# Design review: an antibody Fv against an anti-sigma factor antagonist

The binder covered a largely helical surface of an anti-sigma factor antagonist from Desulfovibrionaceae, where hydrophobic side chains lay between charged loops.

Target: MILSHERVGDFVILRVGESRVDATNSSELQEHVSSLVSKGGRSFVLDLSAVLFMDSCGLAGLIPITNCMPKDGRLLIAGLHPKVEQIFKLTKLNTIFNIYPSVGEALKS

Starting Fv: VH: QITLKESGPTLVKPTQTLTLTCTFSGFSIDKVYIFVSWIRQPPGKALEWLASIEANDEKAYNPSLKSRLTVTKDTSKNQVVLTMTNMDPVDTATYYCARIYLLTADYWGQGTLVTVSS VL: DIQMTQSPSSLSTSVGDRVTITCRASQDIDFLLAWYQQKPGKAPKLLIYDATKLHSGVASRFSGSGSGTDFTFTISSLQPEDVATYFCQQTLSDPRTFGQGTKLEIK

This is the structural model for those sequences.
Amino acid sequence: MILSHERVGDFVILRVGESRVDATNSSELQEHVSSLVSKGGRSFVLDLSAVLFMDSCGLAGLIPITNCMPKDGRLLIAGLHPKVEQIFKLTKLNTIFNIYPSVGEALKS
Amino acid sequence: QITLKESGPTLVKPTQTLTLTCTFSGFSIDKVYIFVSWIRQPPGKALEWLASIEANDEKAYNPSLKSRLTVTKDTSKNQVVLTMTNMDPVDTATYYCARIYLLTADYWGQGTLVTVSS
Amino acid sequence: DIQMTQSPSSLSTSVGDRVTITCRASQDIDFLLAWYQQKPGKAPKLLIYDATKLHSGVASRFSGSGSGTDFTFTISSLQPEDVATYFCQQTLSDPRTFGQGTKLEIK
Repeated sequence: MILSHERVGDFVILRVGESRVDATNSSELQEHVSSLVSKGGRSFVLDLSAVLFMDSCGLAGLIPITNCMPKDGRLLIAGLHPKVEQIFKLTKLNTIFNIYPSVGEALKS
Repeated sequence: QITLKESGPTLVKPTQTLTLTCTFSGFSIDKVYIFVSWIRQPPGKALEWLASIEANDEKAYNPSLKSRLTVTKDTSKNQVVLTMTNMDPVDTATYYCARIYLLTADYWGQGTLVTVSS
Repeated sequence: DIQMTQSPSSLSTSVGDRVTITCRASQDIDFLLAWYQQKPGKAPKLLIYDATKLHSGVASRFSGSGSGTDFTFTISSLQPEDVATYFCQQTLSDPRTFGQGTKLEIK
């Protein structure tokens, strides 16, 4: 999975460089977040703006990431395409993740 | 181990109210992406979705049956209750409860046959 | 409501044969379709979700394909234990409607 990260203020921005997130690649996100937490990351913005497709397996891979977070850390989701946002709403995952239209808007939180 | 089991009367007279209880273990409905649905199957016919209930007490009902259905939950007992009013012989079916995970029914109860006859 | 139409309604074939069952949605449901197997006297069992993905523990001879309105379920080589009724279900919207089923038998 193509992943990049950068620190901006109190946040680590994790950018997913894949157009699809599904069973073949979704476990890598948790591994990367865990690594960044071990290096001192506490709050994260997951930038999904390049992601055009996500299925139930891709979404299931996001749930364990919440277990990786520090006690007072936050995980924000940014840049969902309309079709991907639809799957978040259908599965109700939009109610357990804090979702923003863009990374810029997530950082203002 | 995830299990679900339906319980309630197997014989109901026309016009009576049916009450079925789904008792489950190995999961809870405290996550919004895990919920319980009721589905029925008349003998030899298609499955028909009836109702769902979620962690936040949001409920959904089959529109064709909505005036007759009520679903409630007791999270401390791991139970979901379906109530269906004004039963008719056409409502004779096997009634299932199922766990819904991320959109699909991945675990089902064994079902209970409810016969509606005078 | 989204109507789900299965074809054929019943099918009789031989062990080792390829089995194909189709399901058509009355409107575009993208990939949001599941396939279930129901043996006589038993509850349904999830086989395939998201149109193409095998549920955990499901034999690899089962597969699904399609998107939009036209979907196909395939058993690559029929086994005796595959005698059952098979149902599709759309998972896009409530009511989460099922197809009428396809009864599969061995000649």

Target I63, I87, L90, L93 and I96 formed the hydrophobic patch, with K92 facing the heavy chain and the stretch from F53 to C57 mainly facing the light chain. Binder residues are marked heavy or light, and numbering is sequential along each chain. All structures and binding effects were computed, not measured.

## Target K92 and the light-chain loops

The first mutant combined E to R at heavy position 58 with R to K at light position 96. The glutamate had formed a salt bridge with target K92, and the arginine had grazed target L90. This mutant was predicted to bind less tightly than the starting design, which remained the incumbent. Heavy R58 put a positive charge beside target K92, a plausible source of repulsion.

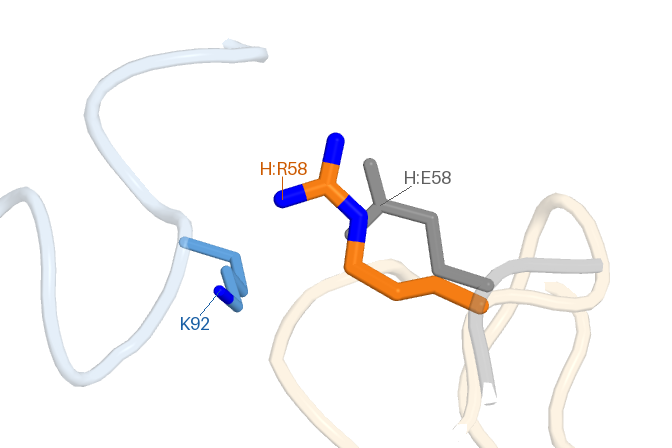
E to R at heavy 58 near target K92, with the old side chain gray, the new orange and the target blue. Dashes in these pictures mark polar contacts in a single prediction; a bond that most other predictions lack is treated as absent in the text.

Next came Y to I at heavy position 101 and, in the light chain, F to R at 31, D to N at 50 and L to Q at 92. Light F31 had rested against target F53, D55 and I87, while light D50 hydrogen-bonded to target S56. The verdict: likely much worse binding. No reliable complex emerged, leaving the cause unresolved.

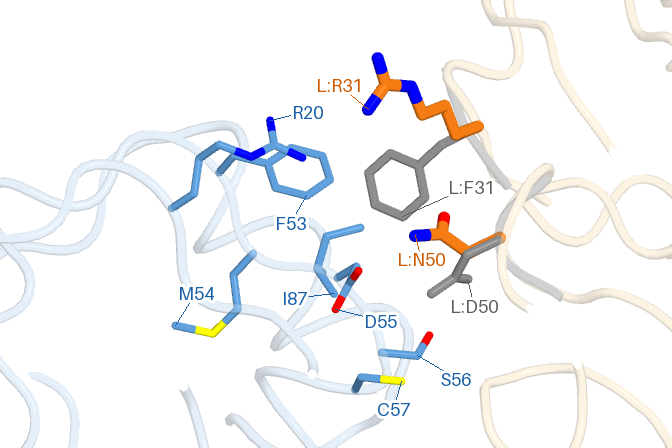
F to R at light 31 and D to N at light 50, overlaid on the earlier pose near target F53 and S56.

E to D at heavy positions 54 and 58 shortened the acids paired with target K92, alongside H to R at light 55 and T to V at light 91, neither previously in steady contact. Probably, these replacements left binding about as tight, and they were not kept. The salt bridges survived, and light V91 brushed target L90.

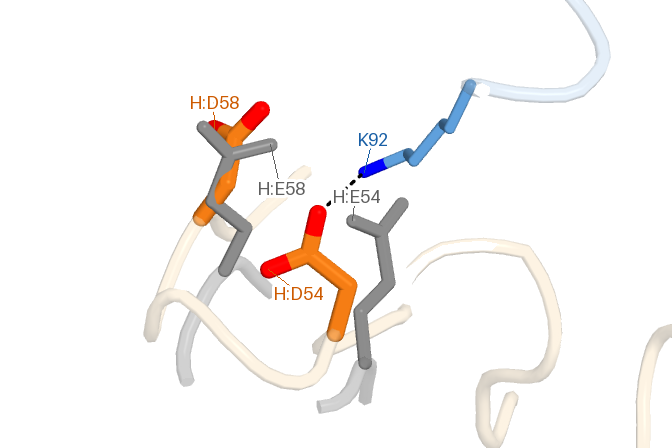
E to D at heavy 54 and 58 beside target K92.

Y to K at heavy position 101 came with L to V at light 32. The tyrosine had skimmed target A60 and I63, the leucine target I87 and L90. The modelled hold was far looser than the incumbent's. Heavy K101 found no steady partner, and light V32 only grazed target I87. Such small contact changes did not explain the loss.

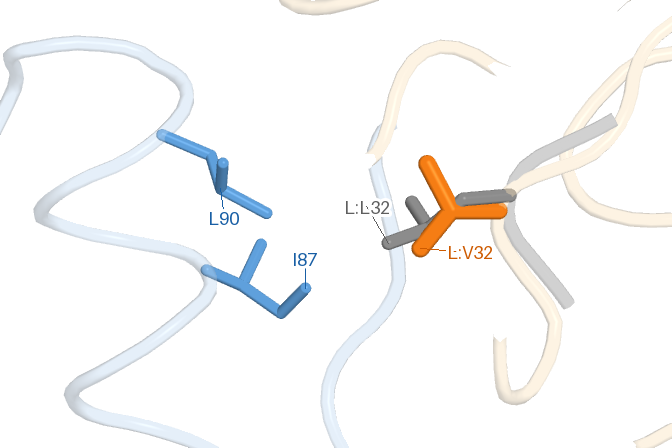
L to V at light 32 near target I87 and L90.

F to K at light position 31 replaced the ring against target F53 and I87, while K to Y at light 53 replaced target D55's salt-bridge partner. The predicted association was weaker. Light Y53 hydrogen-bonded to target R20, D22 and D55, but lost packing and light K31's charge near target R20 may have outweighed this.

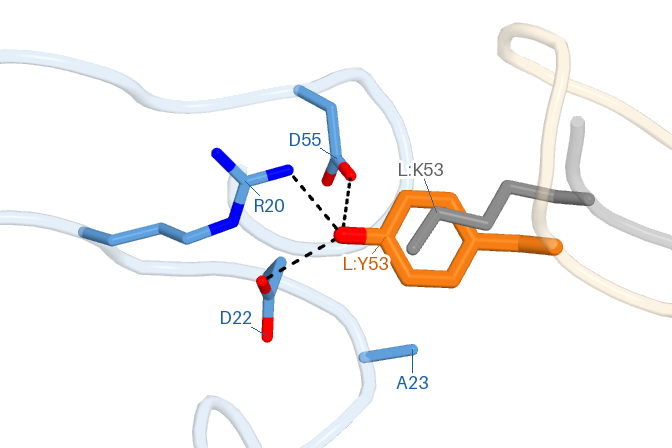
K to Y at light 53 near target R20, D22 and D55.

## The heavy chain around target L93 and K92

Y to E at heavy position 33 and E to K at heavy 54 accompanied F to M at light 31 and Y to H at light 49. Heavy Y33 had covered target I63, L93 and I96; the others had met target K92, F53 and C57, respectively. Predicted affinity: severely compromised. No dependable pose was found, though charge on the hydrophobic patch and repulsion from target K92 were plausible causes.

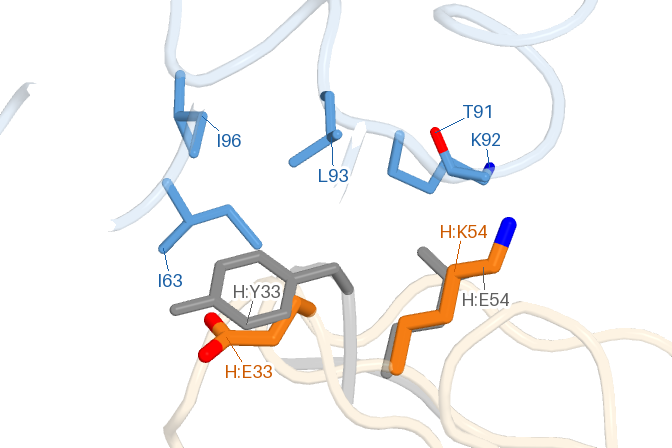
Y to E at heavy 33 and E to K at heavy 54, overlaid on the earlier pose near target K92 and L93.

E to D at heavy positions 54 and 58, target K92's partners, was then tried without other replacements. This mutant was expected to bind about as well as the incumbent, which stayed. Heavy D54 kept its salt bridge while heavy D58 scarcely reached the lysine, suggesting some slack in this pairing.

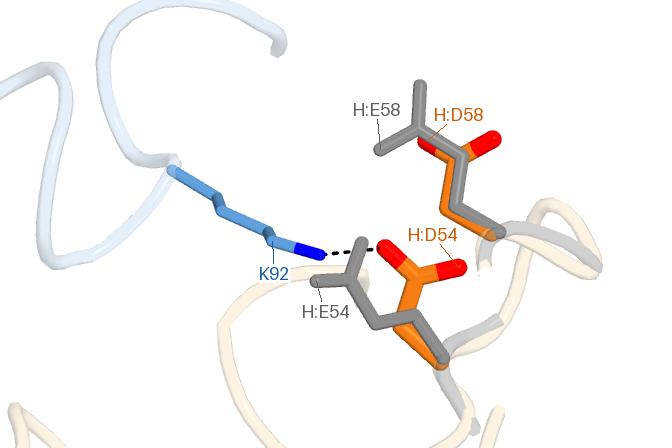
E to D at heavy 54 and 58 around target K92.

Another mutant carried Y to F at heavy position 33, L to Y at heavy 102 and R to W at light 96. Heavy Y33 had lain on the hydrophobic patch, and heavy L102 against target S56, A60 and T91. In short, binding was likely far worse. Without a trustworthy pose, crowding by the larger rings remained a guess.

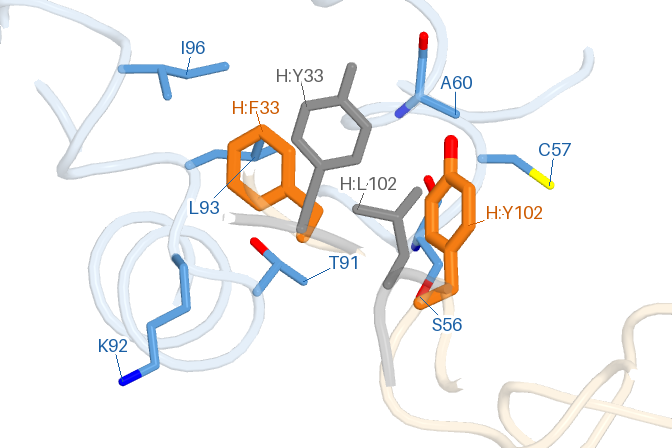
L to Y at heavy 102 and Y to F at heavy 33, overlaid on the earlier pose near target A60 and L93.

In the heavy chain, Y to M at position 33, E to W at 54 and E to Y at 58 replaced the ring on target L93 and both acids at target K92. These probably left the Fv binding far less tightly. Its placement was uncertain, perhaps partly because the lysine had lost its countercharges.

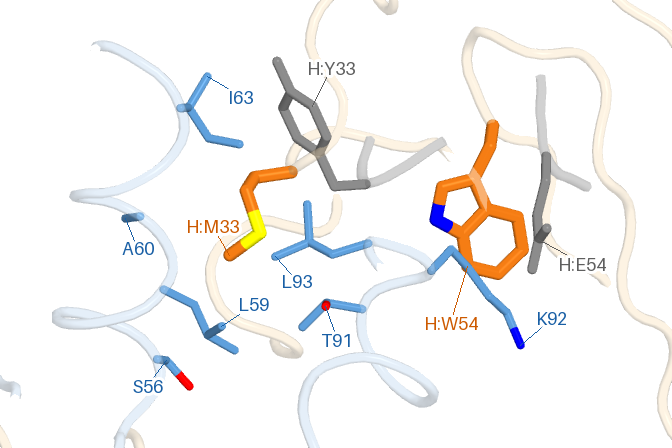
Y to M at heavy 33 and E to W at heavy 54 near target I63 and K92.

## Target D55 and the neighbouring hydrophobic patch

E to D at heavy position 54 and K to S at light 53 altered salt-bridge partners of target K92 and D55, respectively. The Fv was predicted to hold on more tightly and became the incumbent. Heavy D54 kept its bridge, whereas light S53 hardly touched target D55. The contacts did not explain the gain.

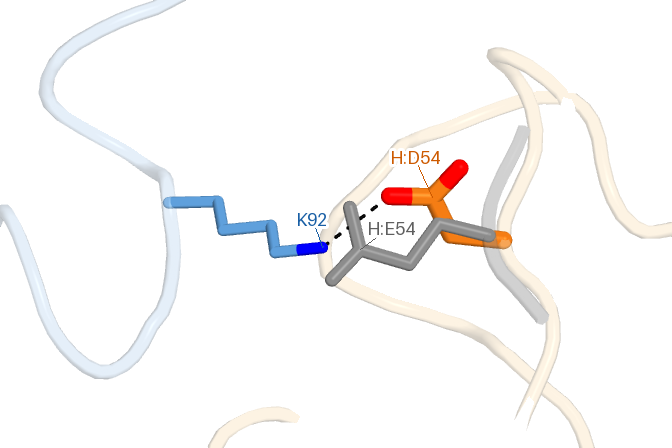
E to D at heavy 54 beside target K92.

Y to F at heavy position 33 and L to I at heavy 102, both on target L93, joined D to N at light 30, which had paired with target K83. The computed association was weaker than the incumbent's. Heavy F33 lost target I96, heavy I102 lost target A60 and L93, and light N30 traded the salt bridge for a hydrogen bond to target Q86. Thinner packing may have contributed.

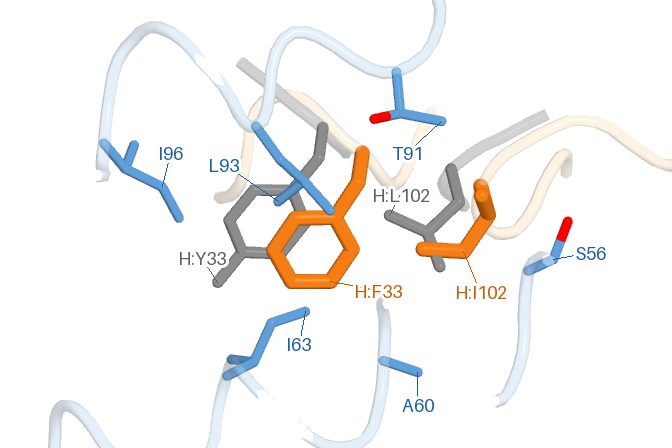
Y to F at heavy 33 and L to I at heavy 102 near target A60, L93 and I96.

Y to I at heavy position 33 and D to R at light 50 replaced the ring on the hydrophobic patch and target S56's hydrogen-bond partner. Predicted affinity fell sharply, and no convincing pose emerged. Any attraction between the arginine and target D55 apparently could not compensate.

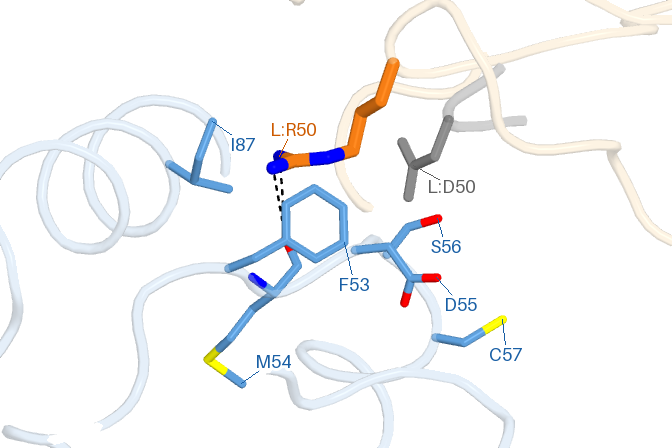
D to R at light 50 near target D55 and S56.

Y to P at heavy position 33, on the same patch, came with L to G at heavy 103, which had pressed against target L90 and T91. This mutant was expected to bind far less tightly. Heavy P33 met target I63, T91 and L93 but missed I96, and the glycine made no steady contact, suggesting lost hydrophobic burial.

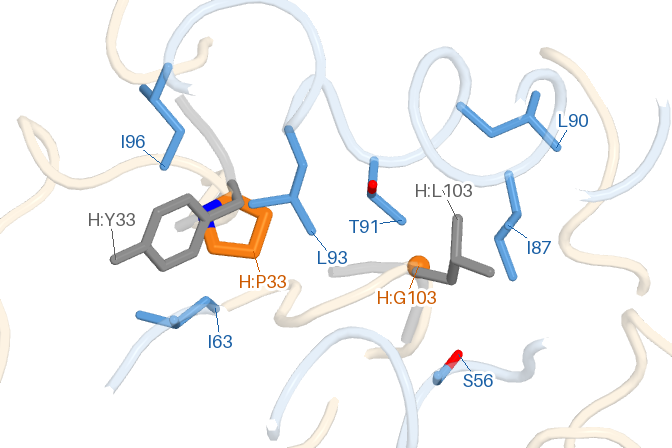
Y to P at heavy 33 and L to G at heavy 103 near target I63, L90 and T91.

N to L at heavy position 56 accompanied T to Y at light 52 and S to L at light 53. Only the serine had made even faint contact, at target D55. The verdict was likely better binding, and all three were carried forward. Light Y52 hydrogen-bonded to target D55, and light L53 lay against target D55 and C57. This plausibly outweighed losing the light D30 salt bridge and light Y49's contact with target C57.

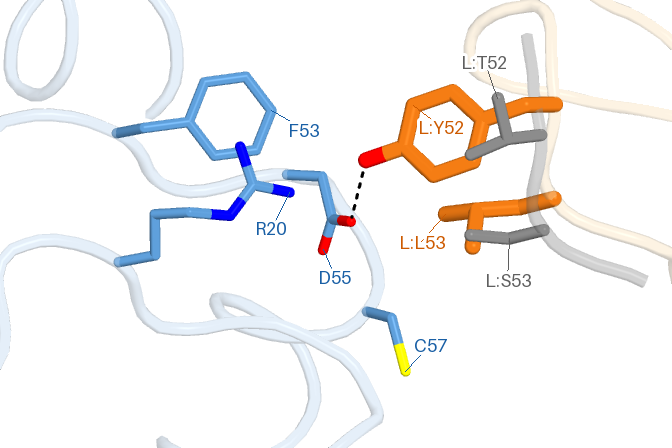
T to Y at light 52 and S to L at light 53 near target D55 and C57.

## The flanking loops and heavy CDR3

V to W at heavy position 32 and D to S at heavy 54 changed target K92's neighbours; L to W at light 32 and L to V at light 53 changed contacts with target I87 and D55. Binding probably became less tight. Heavy W32 spread over target L93 and I96, which heavy Y33 lost, and the salt bridges to target K92 disappeared. The new packing seemingly displaced useful contacts.

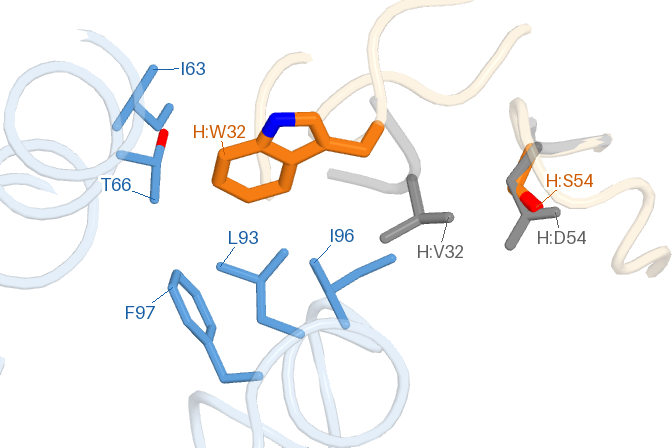
V to W at heavy 32 and D to S at heavy 54 near target L93 and I96, with the old binder overlaid on the new pose.

D to Q at light position 50 and L to D at light 53 replaced partners of target S56 and D55. The modelled grip was far looser. Light Q50 still hydrogen-bonded to target S56, but light D53 sat near target D55 and light Y52 lost that residue, suggesting repulsion between the acids.

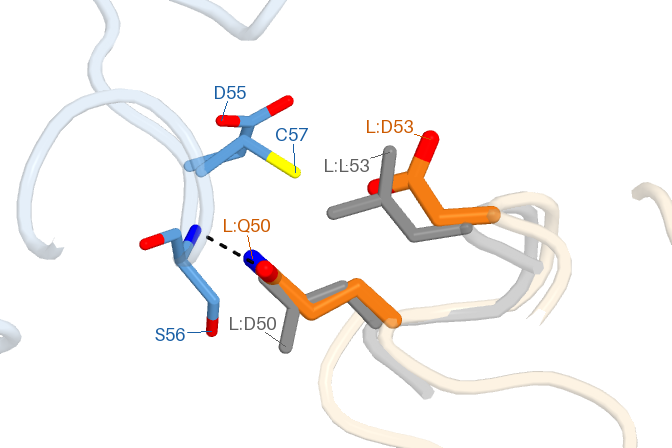
D to Q at light 50 and L to D at light 53 near target D55 and S56.

A heavy-chain mutant combined D to S at position 30, E to D at 58, I to V at 100 and T to S at 104. Only heavy E58 had a steady partner, target K92. The predicted association was stronger, making this the incumbent. Heavy D58 preserved the salt bridge, and no new contact accounted for the gain.

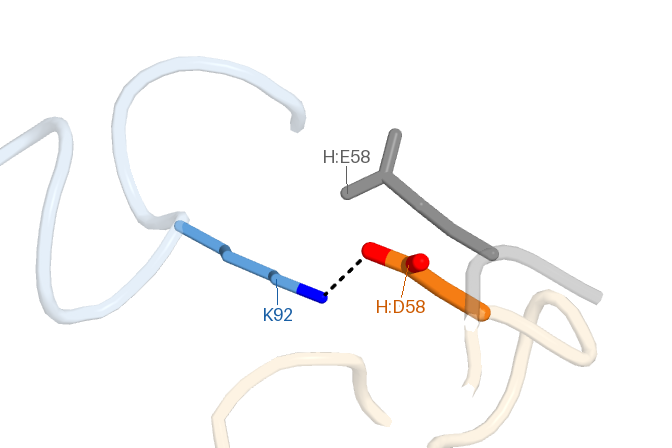
E to D at heavy 58 beside target K92.

L to S at heavy position 102 came with light-chain replacements F to L at 31, Y to K at 52 and L to Y at 92. Heavy L102 had nestled against target S56, A60, T91 and L93, and light F31 and Y52 against target F53 and D55. Predicted affinity: greatly reduced. No reliable pose was obtained, possibly because both chains lost packing together.

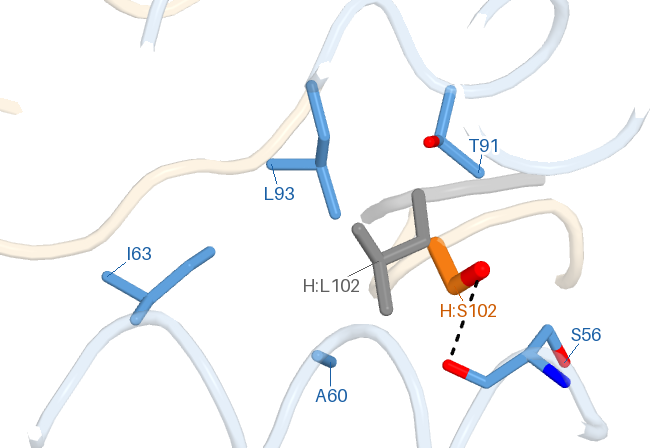
L to S at heavy 102 near target A60, T91 and L93.

## The whole interface

The best design, predicted to bind far better than the start, carried heavy S30, D54, L56, D58, V100 and S104 with light Y52 and L53.

Its sequence: VH: QITLKESGPTLVKPTQTLTLTCTFSGFSISKVYIFVSWIRQPPGKALEWLASIDALDDKAYNPSLKSRLTVTKDTSKNQVVLTMTNMDPVDTATYYCARVYLLSADYWGQGTLVTVSS VL: DIQMTQSPSSLSTSVGDRVTITCRASQDIDFLLAWYQQKPGKAPKLLIYDAYLLHSGVASRFSGSGSGTDFTFTISSLQPEDVATYFCQQTLSDPRTFGQGTKLEIK

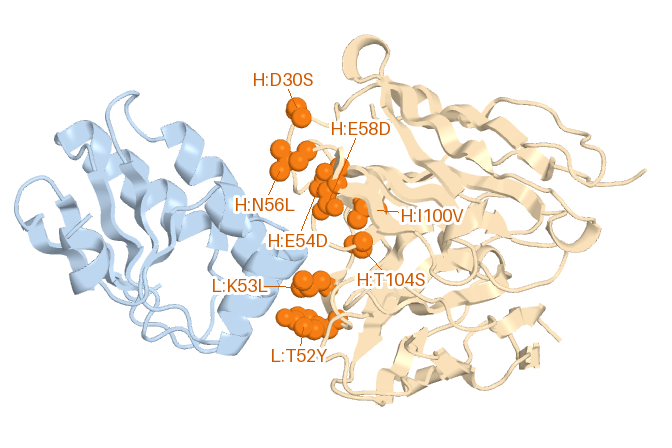
The final complex, with the target pale blue, the binder pale orange and changed side chains as orange spheres.

Because replacements came in groups, individual preferences remained inferences. The predictions favored tyrosine at heavy 33, leucines at heavy 102 and 103, and phenylalanine at light 31 over the hydrophobic surface. They favored acids at heavy 54 and 58 for target K92, with aspartate sufficient, and light D50 as a hydrogen-bond partner for target S56. Around target D55, they favored a hydrogen-bonding ring at light 52 and a hydrophobic side chain at light 53, with no salt bridge required. They disfavored mutants that put positive charge beside target K92, an acid at light 53 or tryptophan at heavy 32, or that charged, shrank or reshaped the main packing residues.